# Mutating a minibinder against bacterial initiation factor IF-1

The starting design was a helical minibinder of 94 residues, and its target was the bacterial translation initiation factor IF-1. Nothing was measured: every structure and outcome described here came from a computational prediction.

Target sequence: MAKEEAIEMNGTVLDTLPNTMFRVELENGHVITAHISGKMRKNYIKILTGDTVKVELTPYDLSKGRITFRET

Starting binder sequence: SNEEMAEELADLVLGVLNGDEEALEKLKEYLSPEEVKEIREEVKKVDKNNKDSIVHFFIRAEDILINSELFKDDDDIVDEIDDAFVELIFDVYR

Predicted structure:
Amino acid sequence: MAKEEAIEMNGTVLDTLPNTMFRVELENGHVITAHISGKMRKNYIKILTGDTVKVELTPYDLSKGRITFRET
Amino acid sequence: SNEEMAEELADLVLGVLNGDEEALEKLKEYLSPEEVKEIREEVKKVDKNNKDSIVHFFIRAEDILINSELFKDDDDIVDEIDDAFVELIFDVYR
């Protein structure tokens, strides 16, 4: 298993998109497209507009990410 | 390694989407007959002219894998499978 330096940022969900994708405004003001992680799907976590989330950005495209945690 | 296995699984699922029967046969090394049947049924639903339909298939196939008897209780392999599939999903939309 490769250990890598994932960039994690907090953000606010702006919109829901098809296929469990979301538009997320990061704390630095950038808006990205994020996909809910498989682990969160396994646990039936629902993400709604306005939720605060933690996102892992992809190393090859910082406009894309994976949502790994939802604040209550 | 778990990373290599996850990448192989993503490649096999892509192969199944593309009609590669050998990829489907290799998936049987990891999945029960019922799990393989679920993937076969999902691929029949794909509209290959619609990127959202293709992505939906990859999400369904990933969910079958990460909830499978072999993988469901192994958090490390589940995480690696998800890493491989998110890359595949974003490549479709690119």

The binder met the target mainly through its fourth and fifth helices. On helix 4, Asp52, Val55 and Ile59 gathered around the target's Asn19, with Ile59 also reaching target His35 and Arg41. The binder's Glu62 and Asp63 formed salt bridges with that arginine, while its Ile66 and loop residue Lys72 engaged target Lys42.

On helix 5, Asp79, Asp82 and Asp83 paired with the target's Arg66, and Asp83 also lay near target Glu56. Farther along the helix, Glu87 rested on target Tyr60, Phe90 on target Met21 and Lys64, and Tyr93 against target Asn19 and Met21. Each mutant was compared with the template, meaning the best design up to that point.

## 1. Phe90Glu

Introducing Phe90Glu into the binder decreased its predicted affinity for the target. The phenyl ring on helix 5 had lain against target Met21 and Lys64, whereas the glutamate hydrogen-bonded to target Thr58. The binder shifted, and its Asp52, Val55 and Ile59 lost hold of target Asn19. A new polar contact was apparently a poor exchange for nonpolar packing, and the starting design remained the template.

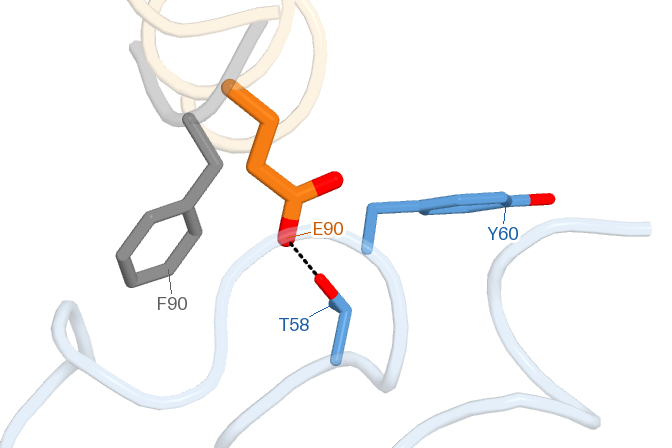
Phe90Glu near target Thr58 and Tyr60, with the old binder laid onto the new pose, the old side chain in gray, the new one in orange and target residues in blue. Throughout, dashed lines are the polar contacts of just the one model drawn; the text follows the consensus of the predictions, so the two can differ.

## 2. Glu29Asn/Glu87Leu

When Glu29Asn/Glu87Leu was introduced, the modelled complex was tighter. Position 29, on helix 2, had no lasting target contact in either form, and Leu87 gave up the glutamate's packing on target Tyr60. Elsewhere, binder Asp79 and Glu80 gained salt bridges to target Lys3, as did binder Asp82 to target Arg41. The mutated residues' own contacts did not explain the gain, and neither could be credited separately. Both entered the template.

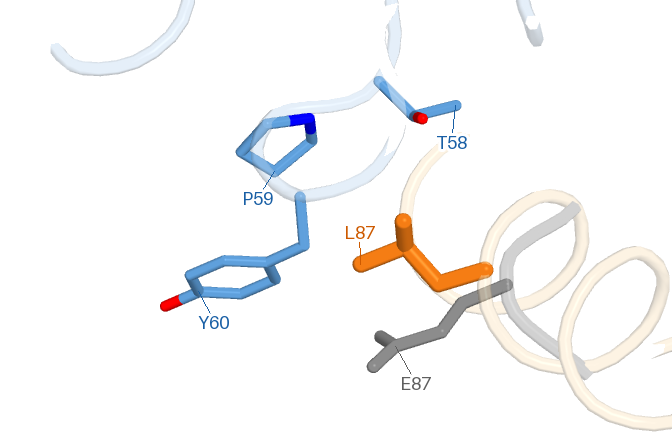
Glu87Leu beside target Thr58, Pro59 and Tyr60.

## 3. Ile59Thr/Phe90Tyr

Following Ile59Thr/Phe90Tyr, the complex showed severely impaired binding in the prediction. On helix 4, the smaller, more polar Thr59 still touched target Arg41 but no longer reached Asn19 or His35. Tyr90 kept the ring's packing and added hydrogen bonds to the target backbone at His35 and Gly65, while binder Asp79 traded target Lys3 and Arg66 for Lys39. Lost packing at position 59 may have outweighed the new bonds, though the tyrosine could also have contributed. The pair was dropped.

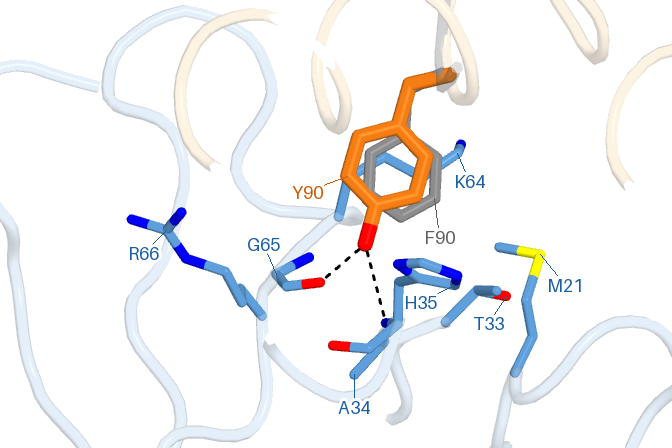
Phe90Tyr among target Met21, His35, Lys64 and Gly65.

## 4. Val78Ile

What Val78Ile produced was essentially unaltered predicted binding. Both side chains lay against target Lys42 from helix 5, so the extra carbon seemed to add little. Binder Asp82 lost its salt bridge to target Arg41 without evident cost, and the template kept valine.

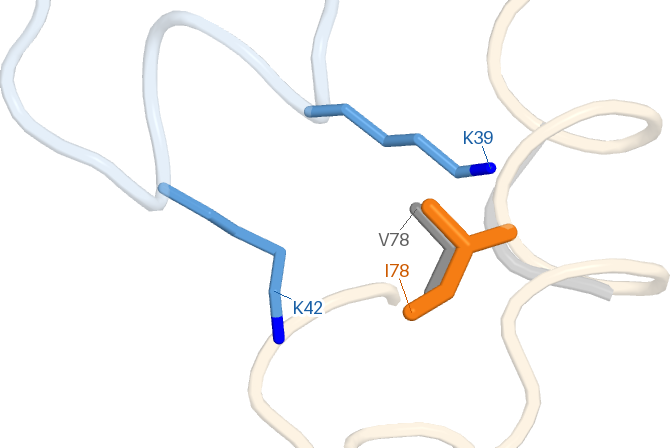
Val78Ile next to target Lys39 and Lys42.

## 5. Phe90Asp

Taken on its own, Phe90Asp appeared to strongly disfavor binding in the model. Like glutamate before it, aspartate left target Met21 and Lys64 for a hydrogen bond to Thr58, here also touching target Tyr60. The binder again moved, pulling its Asp52, Val55 and Ile59 off target Asn19. The two acidic mutants suggested that a carboxylate could not replace the ring as an anchor. Phe90 stayed.

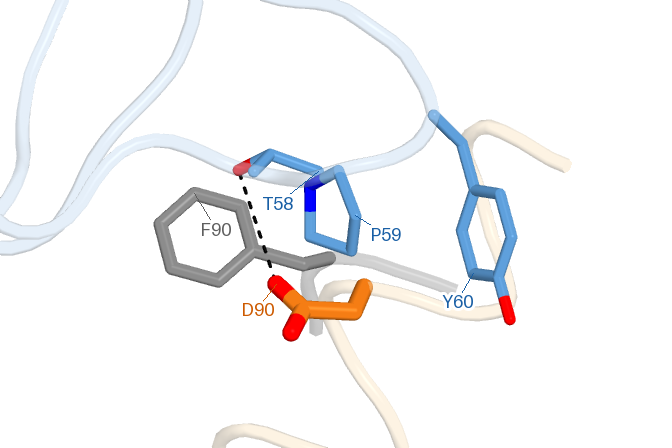
Phe90Asp near target Thr58, Pro59 and Tyr60, with the old binder laid onto the new pose.

## 6. Val86Thr/Arg94Gln

Introducing Val86Thr/Arg94Gln increased the binder's computed affinity. Val86, on helix 5, had packed against target Arg66, whereas threonine only grazed that residue and target His35. At the binder's C-terminus, Arg94 had no stable partner, and glutamine brushed target Asp61 and Lys64. Binder Leu87 also settled onto target Tyr60. Removing a positive charge near the target's Lys64 may have helped, but such light contacts established no cause. Both mutations were carried forward.

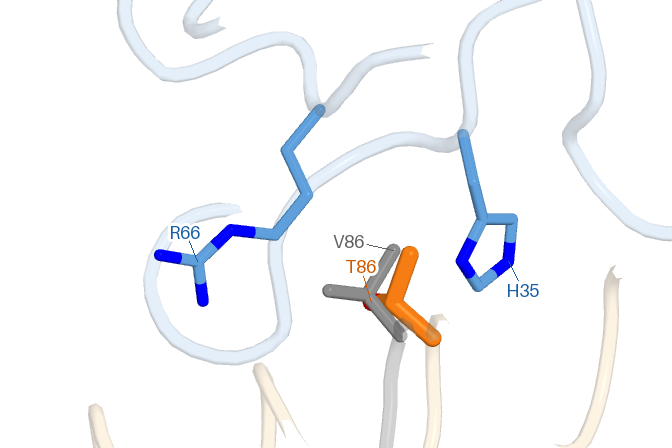
Val86Thr beside target His35 and Arg66.

## 7. Asp63Ile/Phe90Lys

When Asp63Ile/Phe90Lys was introduced, the predicted complex was far weaker. Asp63 had paired with target Arg41, and Phe90 had covered target Met21, Thr33, Ala34 and Lys64. The mutant could not be placed reliably, so its contacts were unknown. Losing an acid on helix 4 and a ring on helix 5 plausibly loosened both helices at once. Neither mutation was kept.

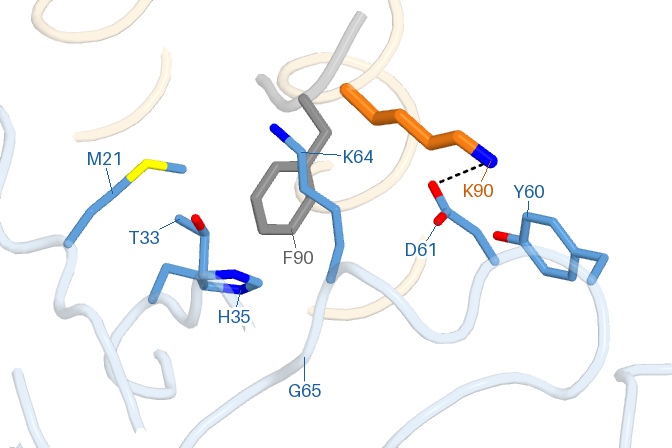
Phe90Lys with target residues including Met21, Thr33 and Lys64.

## 8. Asp76Glu

Following Asp76Glu, modelled binding was practically unchanged. Neither acid made a persistent target contact from this helix 5 position, so a longer side chain of the same charge probably had nothing to act on. The template stood.

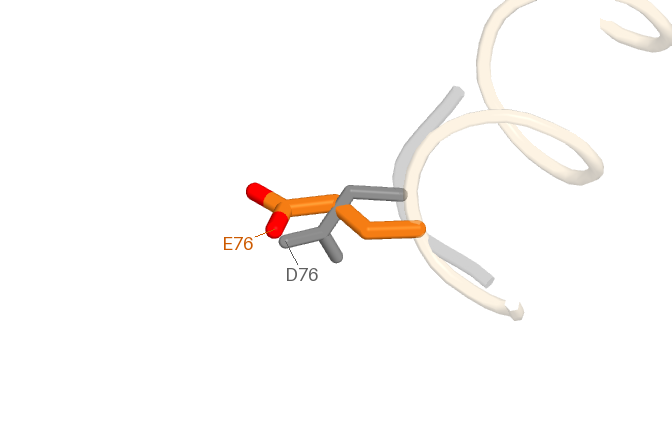
Asp76Glu, with no target residue near enough to be drawn.

## 9. His56Leu/Asp82Ser

What His56Leu/Asp82Ser yielded was about the same predicted affinity. Position 56, on helix 4, only skimmed target Asn19 before and after. Ser82 preserved the aspartate's hydrogen bond to the backbone of target Gly38, lost the packing on target Ser37, and replaced the salt bridge to target Arg66 with a hydrogen bond. A small polar residue may therefore suffice there, unless the leucine masked a loss. The pair was not adopted.

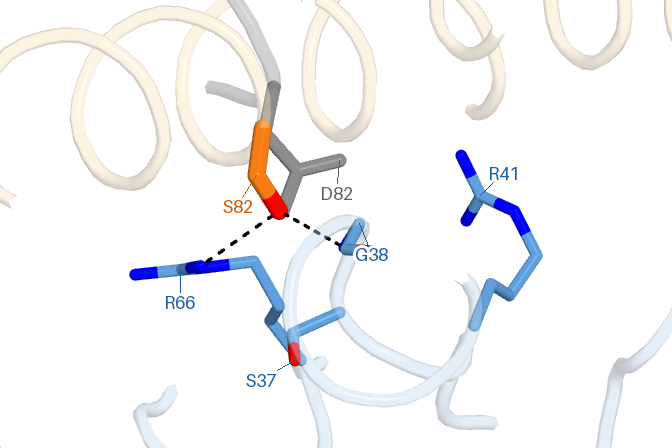
Asp82Ser among target Ser37, Gly38, Arg41 and Arg66.

## 10. Asp82Trp/Phe90Val

Taken as a pair, Asp82Trp/Phe90Val was predicted to disfavor binding heavily. No trustworthy arrangement of the complex emerged, leaving only the old contacts to reason from. Tryptophan may have been too bulky where Asp82 had fitted against target Ser37 and Gly38, and valine too short to span target Met21 and Lys64. Either could have caused the decline, and both were discarded.

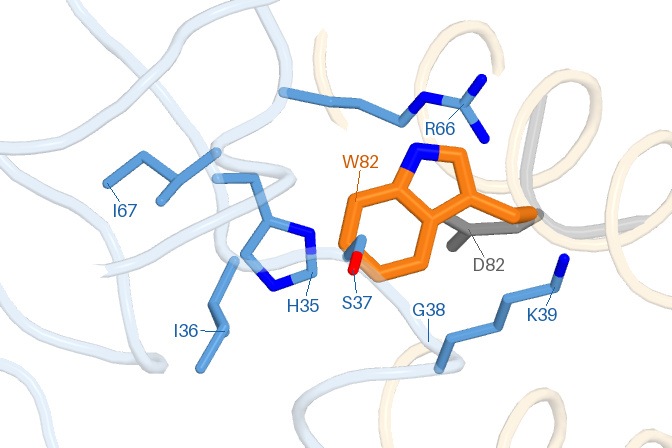
Asp82Trp near target Ser37, Gly38 and Arg66, with the mutant laid onto the earlier design's pose.

## 11. Asp52Asn

Introducing Asp52Asn left the binder's expected affinity about where it had been. This helix 4 residue made a backbone hydrogen bond with target Asn19 as either acid or amide, which suggested that its charge mattered little. The template retained Asp52.

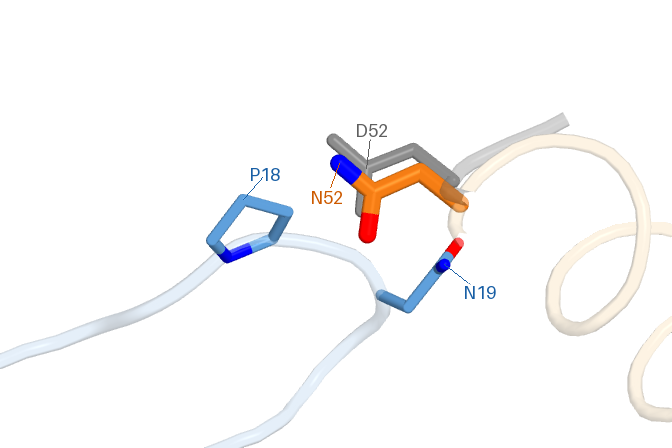
Asp52Asn beside target Pro18 and Asn19.

## 12. Asn67Glu

When Asn67Glu was introduced, the computed complex was scarcely different in strength. Like the asparagine, the glutamate on helix 4 made only glancing contact with target Lys42, and no salt bridge formed despite the opposite charges. Binder Ile66 lost its backbone hydrogen bond to the same lysine. The mutation was set aside.

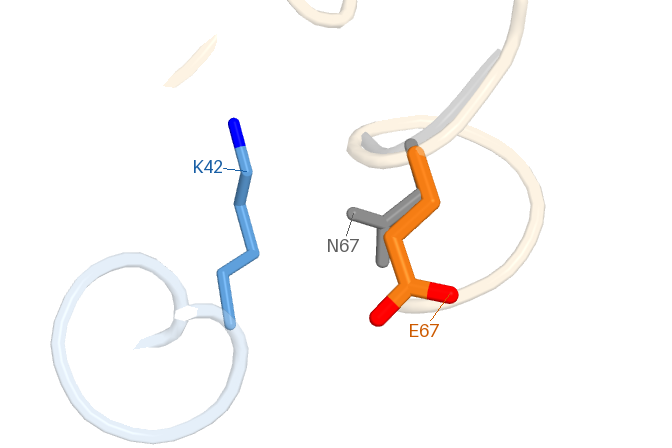
Asn67Glu near target Lys42.

## 13. Asp63Glu

Following Asp63Glu, the complex was predicted to show impaired binding. The salt bridge to target Arg41 survived, but binder Ile59, a helical turn away, no longer packed against that arginine. The longer acid may have held the arginine in a less favorable position, implying that reach mattered as well as charge. Asp63 remained in the template.

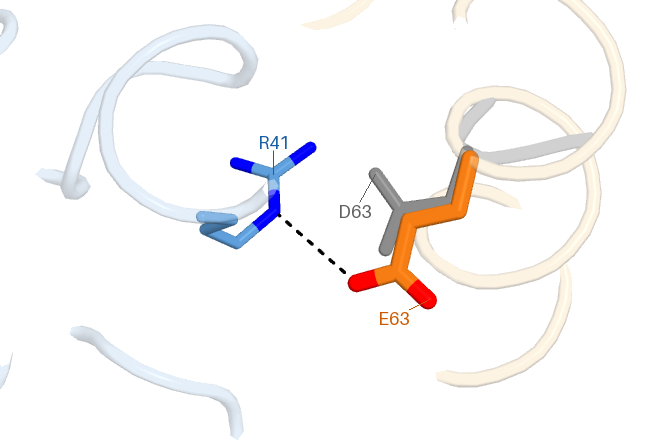
Asp63Glu with target Arg41.

## 14. Asp83Arg

What Asp83Arg produced in the model was tighter binding. In the template, this helix 5 aspartate had only marginal contact with target Arg66. Arginine formed a salt bridge with target Glu56 and lay along target Lys3 and Arg66. Binder Asp82 also regained its bridge to target Arg41, and binder Leu87 moved from target Tyr60 to Thr58. The new ion pair and packing apparently outweighed repulsion between the neighboring arginines, and this mutant became the template.

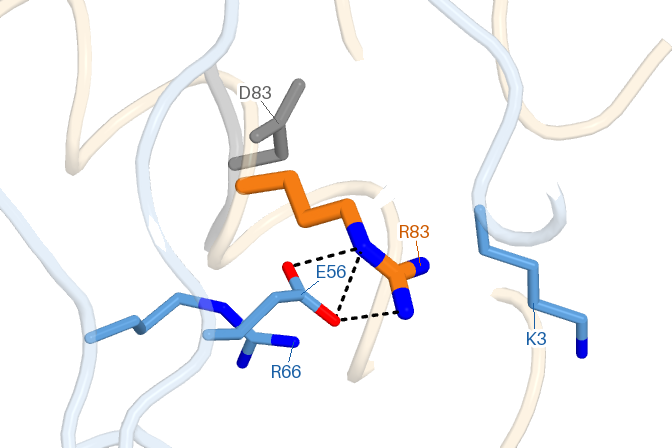
Asp83Arg among target Lys3, Glu56 and Arg66.

## 15. Arg83Asp/Phe90Trp

Taken together, Arg83Asp/Phe90Trp appeared to disfavor binding in the prediction. The restored aspartate paired with target Lys3 and Arg66 but forfeited the bridge to Glu56. Trp90 stayed on target Met21, Thr33 and Lys64 while losing Ala34 and Thr58. Undoing the previous gain might alone have accounted for the decline, so the effect of tryptophan was uncertain. The template was unchanged.

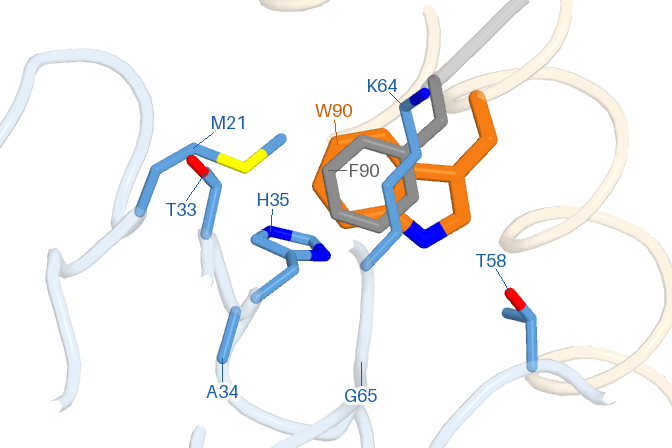
Phe90Trp with target Met21, Thr33, Ala34, Thr58 and Lys64.

## 16. Asp63Pro

Introducing Asp63Pro sharply decreased predicted affinity. The salt bridge to target Arg41 gave way to a faint touch, and binder Ile66 and Lys72 let go of target Lys42. Proline lacks both the charge and the backbone amide hydrogen that a helix uses, so it probably disturbed helix 4 as well as removing an ion pair. It was not kept.

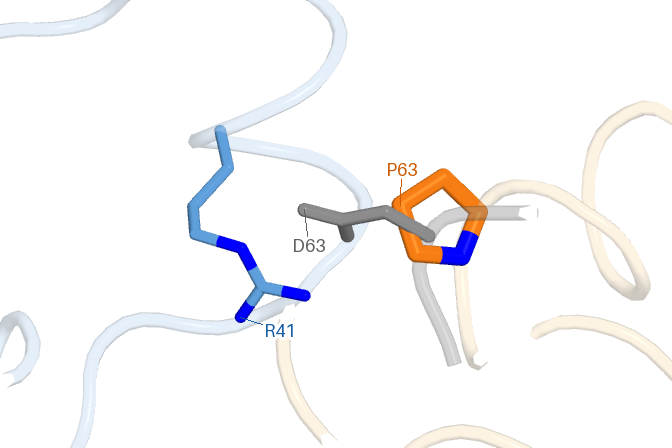
Asp63Pro beside target Arg41.

## 17. Asp52Gln/Phe90Leu

When Asp52Gln/Phe90Leu was introduced, the modelled complex was weaker. Gln52 added a hydrogen bond to target Asn19, while binder Tyr93 lost its own. Leu90 held on to target Met21 and Lys64, gaining a backbone hydrogen bond with the latter, but no longer covered target Thr33, Ala34 or Thr58. That smaller footprint seemed the likelier cause, although the mutations were not tested apart. Neither was retained.

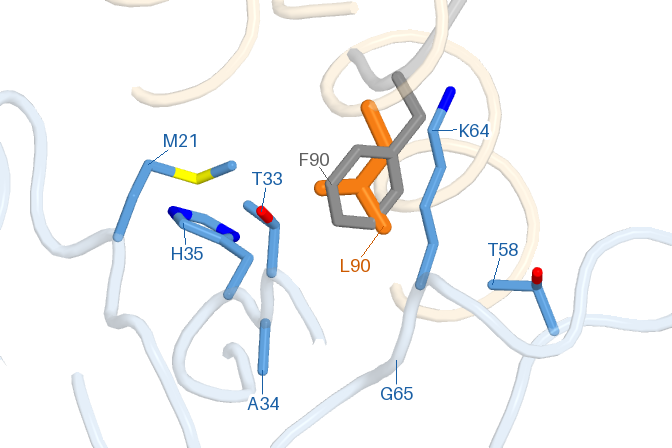
Phe90Leu among target Met21, Thr33, Ala34, Thr58 and Lys64.

## The final design

The best design was mutant 14, which carried Glu29Asn/Asp83Arg/Val86Thr/Glu87Leu/Arg94Gln relative to the start. It was predicted to bind far better than the starting design, and its interface was modelled with confidence.

Final binder sequence: SNEEMAEELADLVLGVLNGDEEALEKLKNYLSPEEVKEIREEVKKVDKNNKDSIVHFFIRAEDILINSELFKDDDDIVDEIDRAFTLLIFDVYQ

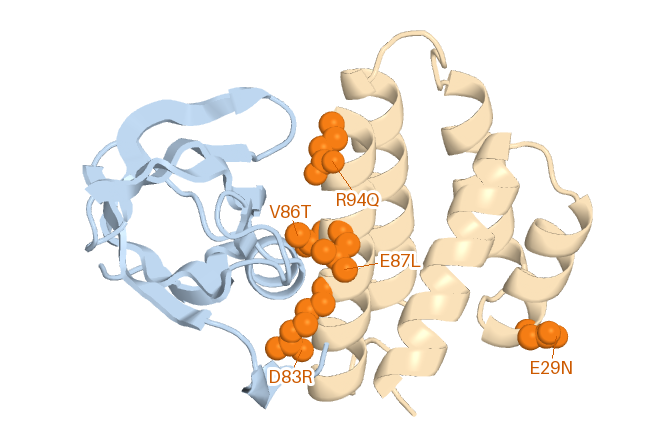
The whole final complex, with the target in pale blue, the binder in pale orange and the side chains that differ from the start as orange spheres.

## What the target wants from a binder

On helix 5, the predictions favored phenylalanine at position 90, spread over the target's strand surface around Met21 and Lys64. Acids there displaced the binder, and every other replacement also fared worse, though always alongside a second mutation. Arginine was preferred to aspartate at binder position 83, within reach of target Glu56, even among the target's basic residues. Binder position 82 appeared to suit a small hydrogen-bonding residue beside target Gly38. The binder's Asn29 with Leu87, and Thr86 with Gln94, were favored as pairs, for reasons the contacts left unclear.

On helix 4, the predictions favored aspartate at position 63 facing target Arg41, over both the longer glutamate and proline. Nonpolar Ile59, spanning target Asn19, His35 and Arg41, seemed worth preserving, although it was never varied alone. The mutations tried singly at binder positions 52, 67, 76 and 78 made little difference. Overall, the models argued against charge at position 90, proline at 63 and, less certainly, bulk at 82.